# A minibinder against a Micrococcaceae acyltransferase

The target was an acyltransferase from Micrococcaceae, possibly a single domain of the protein. Its site was a run of short strands and loops near the N-terminus.

Target sequence: MAPSPEYAVHLGKHVKIYRGNEILGPVVIGDRSFINRDGYVRSQVTIGSRVAIGAYCRLVTDNHELGGPAQRAGKLILAPINIGDGVFIGANVTVIGGVNIGAGSIVGAGAVVTKDVPPNSVVVGVPARVIRTLEG

Starting binder, 75 residues: MSERRAKASLRMPDGTVYELVIVNDDNGPAIEFEDSDVDGVVINPSSIEELVPDPDNDDVVELDPDTSDGELRLR

Predicted starting complex, target first:
């Protein structure tokens, strides 16, 4: 049976996925992008072209609505992640659902990205913060 | 160490065939895709680590999928 578009993982031309990765559709990965080893990509992630993603990264769209004290993890929700063209994500980065990372930006290794990143920006830390704007 | 590449073929139980490239470069082993749609990707490290492309062999490597849940797997 051919893949369903709702659950498909689209892998563009010359996309490299290194060992140990798990990618759960729907996901789009544009041409010439790569995901280095041992990553995890949840549903509703869109990755542009010429994106480099370091080892051990987690792109996690899933979260839960706030529940009561008996069970804080309420109803499952998915909030999309979008990564623009030419982005470089360092190793061991976590990106939270609902985040858009603008084209040409750099995410420092070990960062936890909880908010949108403007284009052509360098973000680092936990939570990630913009430390520099790059020439576009 | 230079990049090594081998053509590979992955036949799914439903008859779908994916033509892929096994790459082993400075970052280690990887699968290179040529514009494909799949149900999911799970790349088992032990399976791909045993596939060392032979530059003297043009034969297509036949991969062994795990397709029980529609994911692209290497075994």
């Amino acid at each position: 049976m051919a893949p369903s578009p709702e659950y498909a993982v689209h892998l563009g031309k010359h996309v490299k996925i290194y060992r140990g990765n798990e990618i759960l559709g729907p996901v789009v990965i544009g041409d010439r992008s790569f995901i280095n080893r041992d990553g995890y990509v949840r549903s509703q992630v869109t990755i542009g072209s010429r994106v480099a993603i370091g080892a051990y990264c987690r792109l996690v769209t899933d979260n839960h609505e706030l529940g009561g004290p008996a069970q804080r993890a309420g109803k499952l929700i998915l909030a999309p992640i979008n990564i623009g063209d030419g982005v470089f994500i360092g190793a061991n980065v976590t990106v939270i659902g609902g985040v858009n990372i603008g084209a040409g930006s750099i995410v420092g290794a070990g960062a936890v990205v909880t908010k949108d990143v403007p284009p052509n920006s360098v973000v680092v830390g936990v939570p990630a913060r913009v430390i520099r704007t790059l020439e576009g | 160490m230079s990049e090594r590449r081998a053509k590979a073929s992955l036949r799914m139980p439903d008859g779908t065939v994916y033509e892929l490239v096994i790459v082993n470069d400075d970052n280690g082993p990887a699968i290179e895709f040529e514009d494909s749609d799949v149900d999911g990707v799970v790349i088992n490290p032990s399976s791909i680590e045993e596939l060392v492309p032979d530059p003297d062999n043009d034969d297509v490597v036949e991969l062994d999928p795990d397709t029980s849940d529609g994911e692209l797997r290497l075994r």

Binder residues 29 to 43 made backbone hydrogen bonds along the target from V9 to I23. Each candidate was compared with the running best, initially this starting design. All structures were computer models, and the binding outcomes were predicted from them rather than measured.

## The central strand and its neighbours

The binder with E to L at position 32, E to F at 34 and V to N at 42 was predicted to be a weaker hit than the running best. Binder E32 had hydrogen-bonded to target H14 and lain against target K16, whereas L32 and F34 only packed on H14. Binder N42 gave up valine's packing on target E22. Binder E3 gained a salt bridge to target K16, but this apparently did not offset the losses.

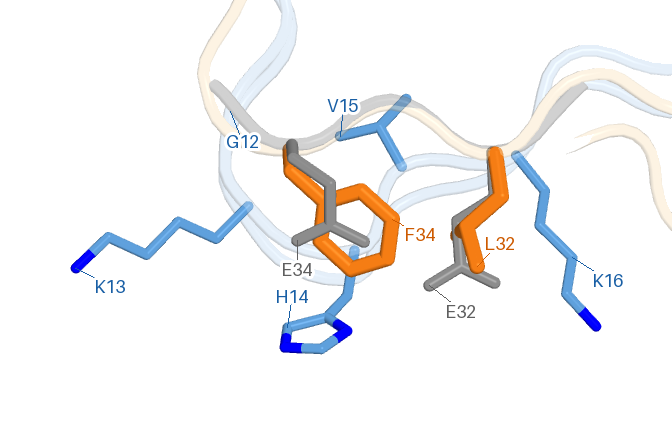
E to L at 32 and E to F at 34 near target H14 and K16, with old side chains gray, new ones orange and target residues blue. Throughout, dashed lines are the polar contacts of just the one model drawn; the text follows the consensus of the predictions, so the two can differ.

In silico, V to Y at position 23, A to Y at 30 and I to D at 48 lowered affinity sharply, leaving no reliable pose. The original residues had rested on target K16, Y18 and R19, respectively. The tyrosines may have crowded the interface, and aspartate, though opposite in charge to R19, offered little surface for packing.

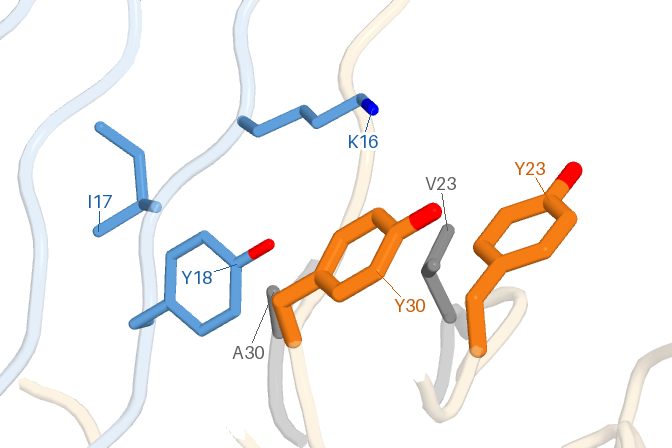
A to Y at 30 and V to Y at 23 beside target K16, I17 and Y18.

For the variant with D to S at position 14, I to N at 31 and F to L at 33, predicted binding strength fell steeply, and the complex could not be modelled with confidence. Binder D14 had bonded to the backbone of target M1, I31 had paired with target I17, and F33 had covered target L11 and I17. A polar asparagine and a smaller leucine may have undermined this strand.

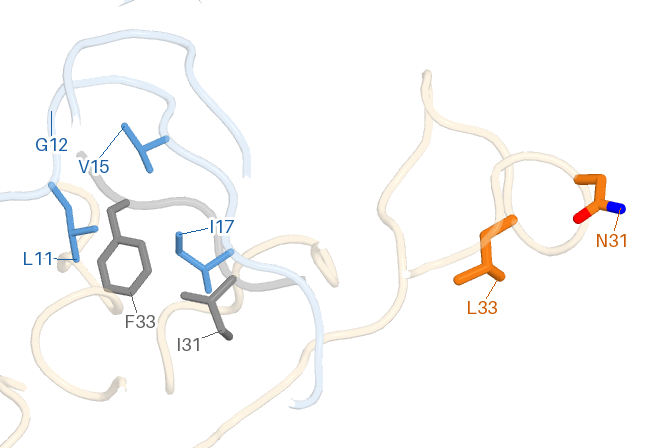
F to L at 33 and I to N at 31 near target L11, V15 and I17, overlaid on the earlier design's pose.

With P to K at position 29 and D to E at 37, predicted target engagement was reduced. Binder K29 kept the backbone bond to target R19 but lost proline's packing there, and put a positive charge near the arginine. Binder E37 traded a hydrogen bond to target H10 for contact with target A8. None of the substitutions so far was carried forward.

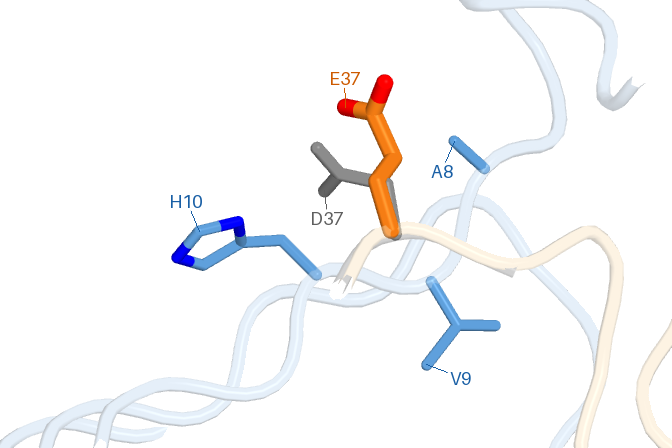
D to E at 37 beside target A8, V9 and H10.

## The strands facing target V9 and N21

The binder with D to F at position 37, V to L at 38 and N to D at 44 was predicted to be a stronger hit and became the running best. Binder F37 packed against target Y7 and H10, rings well suited to an aromatic partner, while binder D35 took over the hydrogen bond to H10 and lost its backbone bonds. Binder L38 extended the backbone pairing from target V9 to A8. Position 44 made no lasting contact either way. The gain probably arose around 37 and 38, though neither was changed alone.

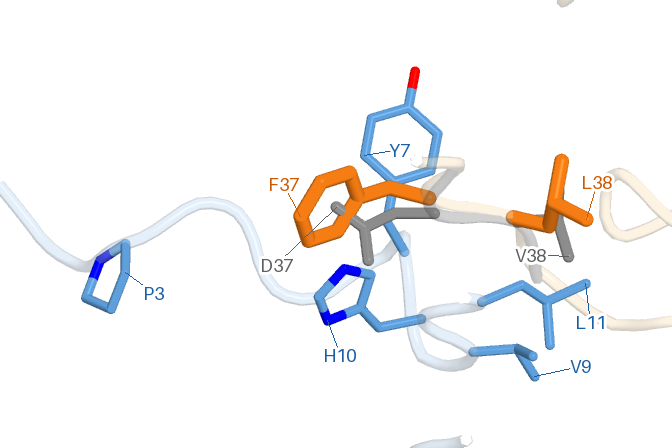
V to L at 38 and D to F at 37 with target Y7, V9, H10 and L11.

In silico, E to D at position 3 and L to H at 38 cut affinity severely and gave no dependable pose. Binder E3 had no stable contact, whereas L38 had paired with target A8 and V9. A polar ring in this hydrophobic stretch was the likelier cause.

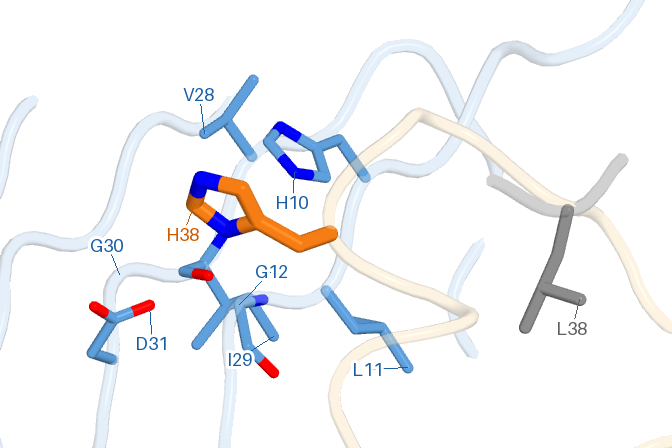
L to H at 38 near target H10, L11 and G12, overlaid on the earlier design's pose.

For the variant with D to E at position 25, F to M at 33 and I to D at 43, predicted binding weakened greatly, and the binder's placement was uncertain. Binder D25 had formed a salt bridge with target K16 and a hydrogen bond with Y18, which a longer side chain might have disturbed. Methionine removed the ring over target L11 and I17, and aspartate put a charge where binder I43 had packed on target I17 and R19.

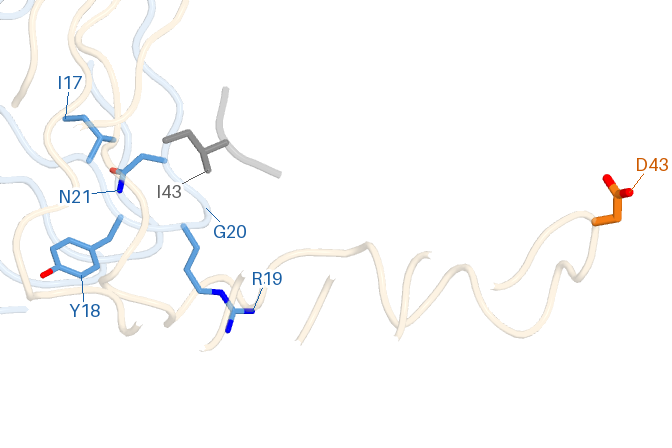
I to D at 43 near target I17 through N21, overlaid on the earlier design's pose.

With D to L at position 35, D to R at 39 and I to N at 43, predicted engagement was much reduced, again without a trustworthy pose. Leucine could not supply binder D35's hydrogen bond to target H10, while binder D39 had only grazed the target. Even an uncharged polar residue may have suited position 43 poorly, although the other substitutions prevented a firm conclusion. The running best stood.

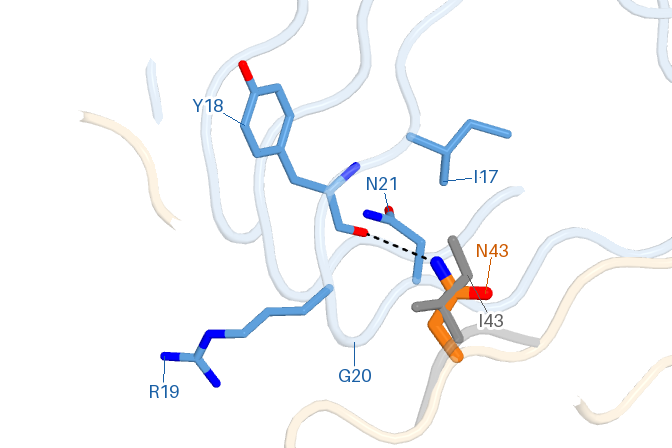
I to N at 43 beside target I17 through N21.

## The flanks near target Y7 and L24

The binder with T to P at position 67 and E to V at 71 was predicted to be a stronger hit, and both substitutions were kept. Binder E71 had made no persistent contact, but V71 settled against target L24, a natural hydrophobic partner. Position 67 stayed off the interface, so any effect was probably indirect. Binder D39 and P45 also gained hydrogen bonds to target A8 and R19, respectively, while binder V41 stopped packing on target I23.

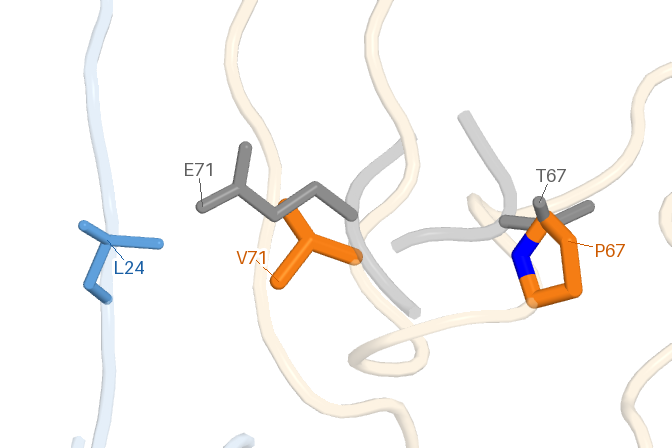
E to V at 71 and T to P at 67, with target L24.

In silico, D to K at position 14 and L to W at 38 lowered affinity greatly. Binder K14 lost aspartate's contact with target Y7. Binder W38 still touched target L11 but gave up leucine's packing on V9 and backbone bond to A8. Binder M12, F37 and D39 also left target Y7, suggesting that the bulky indole or the charge reversal had displaced this flank.

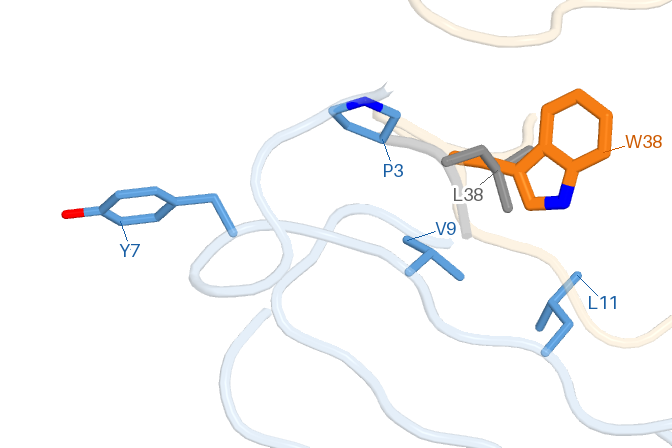
L to W at 38 with target P3, Y7, V9 and L11.

For the variant with G to D at position 40, I to Y at 43 and V to H at 71, predicted binding strength dropped markedly. Binder D40 gained contacts with target L24 and G25, but binder H71 lost valine's hold on L24. Binder Y43 lay along target Y18 to G20, abandoning isoleucine's packing on I17 and backbone bond to G20. The recently gained bonds from binder D39 and P45 disappeared too. The new contacts seemed a poor exchange for the old.

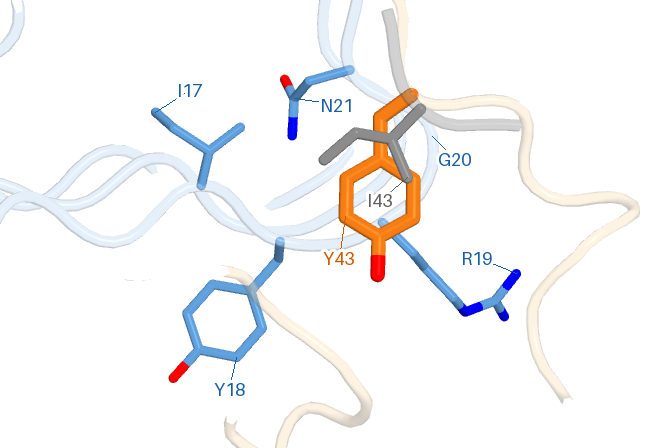
I to Y at 43 beside target I17 through N21.

With N to L at position 27, V to T at 41 and V to F at 71, predicted engagement was sharply reduced. Binder L27 kept target Y18 but lost N36, binder T41 lost the backbone pairing with target I23, and binder F71 no longer met target L24. Binder M12, D14 and F37 also stopped packing on target Y7, a shift these local changes did not readily explain. The running best was unchanged.

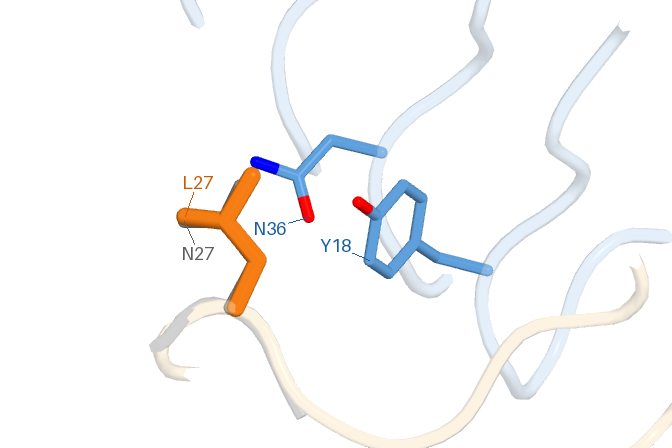
N to L at 27 with target Y18 and N36.

## Side chains along the paired strands

The binder with V to L at position 41, S to G at 47 and P to N at 53 was predicted to be a stronger hit and replaced the running best. Binder L41 kept valine's backbone pairing with target I23 and added packing on I17 and I23. Positions 47 and 53 had no sustained contact before or after. Leucine's longer reach was a plausible explanation, though the other substitutions could have affected the fold.

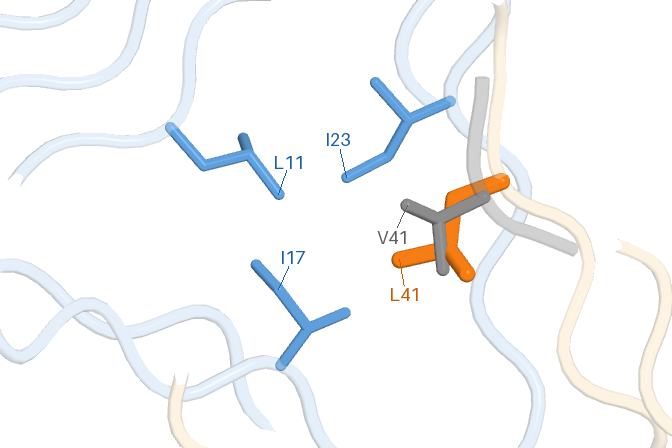
V to L at 41 among target L11, I17 and I23.

In silico, F to S at position 37 and L to K at 41 lowered affinity drastically, and no convincing pose emerged. Serine removed the ring that had met target Y7 and H10, while lysine brought a charge to the position facing target I17 and I23. Either could have been costly.

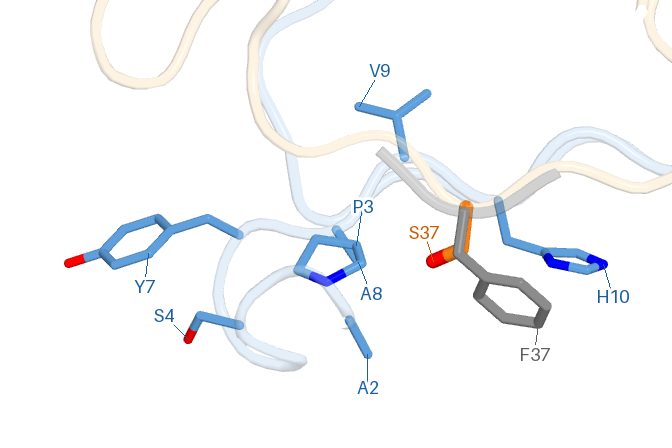
F to S at 37 near target P3, Y7 and H10.

For the variant with I to E at position 31, F to I at 33 and P to Q at 45, predicted binding shrank greatly, with the pose unresolved. Glutamate charged the strand paired with target I17, isoleucine replaced the ring covering target L11 and I17, and glutamine removed the proline resting on target G20. Their separate effects could not be distinguished.

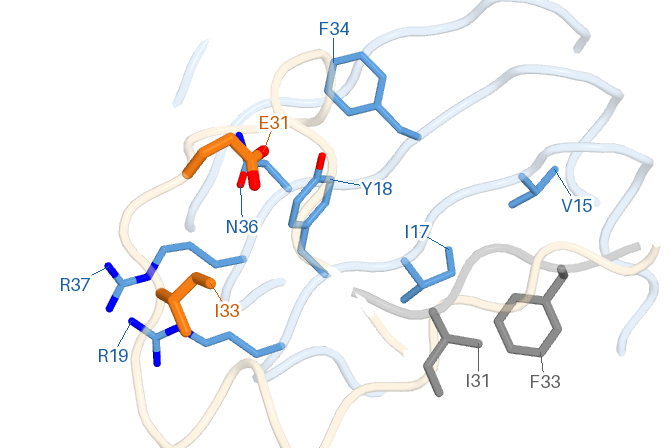
F to I at 33 and I to E at 31 near target V15, I17 and Y18, overlaid on the earlier design's pose.

With S to N at position 36 and F to T at 37, predicted engagement was greatly reduced. Binder N36 preserved the backbone pairing with target L11. Binder T37 hydrogen-bonded to target H10 and touched P3, but phenylalanine's packing on Y7 and H10 was gone, and binder M12 and D14 also left Y7. The ring had probably helped hold that cluster together.

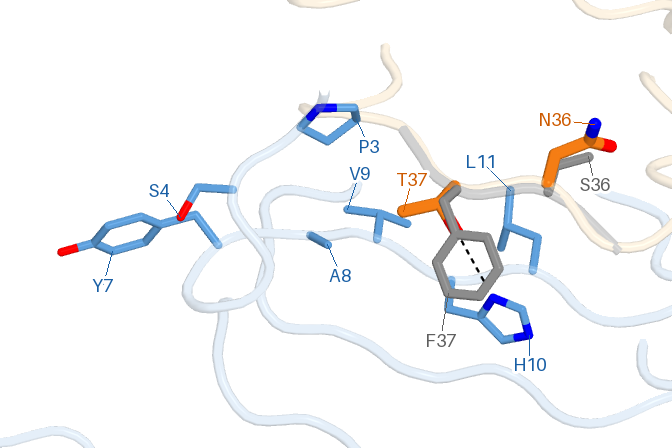
F to T at 37 and S to N at 36 with target Y7, H10 and L11.

## The interface as a whole

The best design carried F37, L38, L41, D44, G47, N53, P67 and V71. It was predicted to bind far better than the start, with a confidently modelled interface.

Final binder: MSERRAKASLRMPDGTVYELVIVNDDNGPAIEFEDSFLDGLVIDPSGIEELVNDPDNDDVVELDPDPSDGVLRLR

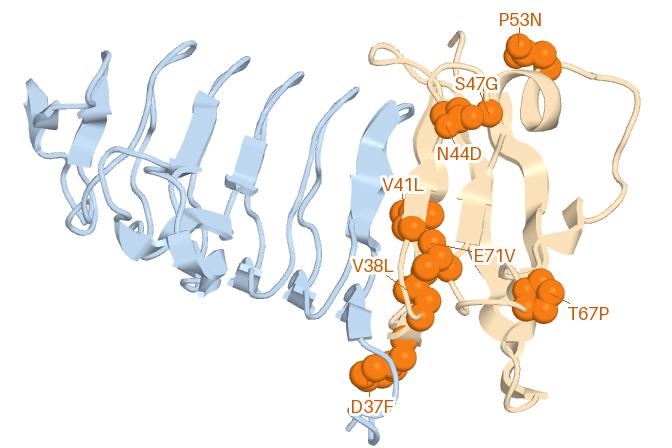
The whole final complex, with the target pale blue, the binder pale orange and side chains that differ from the start as orange spheres.

The predictions favored strand pairing along target A8 to I23, backed by well-fitted hydrophobic side chains. On the binder, these were an aromatic F37 against target Y7 and H10, L38 against V9 and L11, L41 against I17 and I23, and a compact V71 against L24. Binder I31, F33 and I43 were never replaced in an improved candidate. Polar support came from binder D25 at target K16 and Y18, E32 at H14, D35 at H10 and D14 at Y7.

The predictions disfavored polar or charged residues at binder positions 31, 38, 41 and 43, loss of the ring at 33 or 37, and bulky rings at 38, 43 or 71. Because substitutions always came in groups, each of these preferences remained an inference.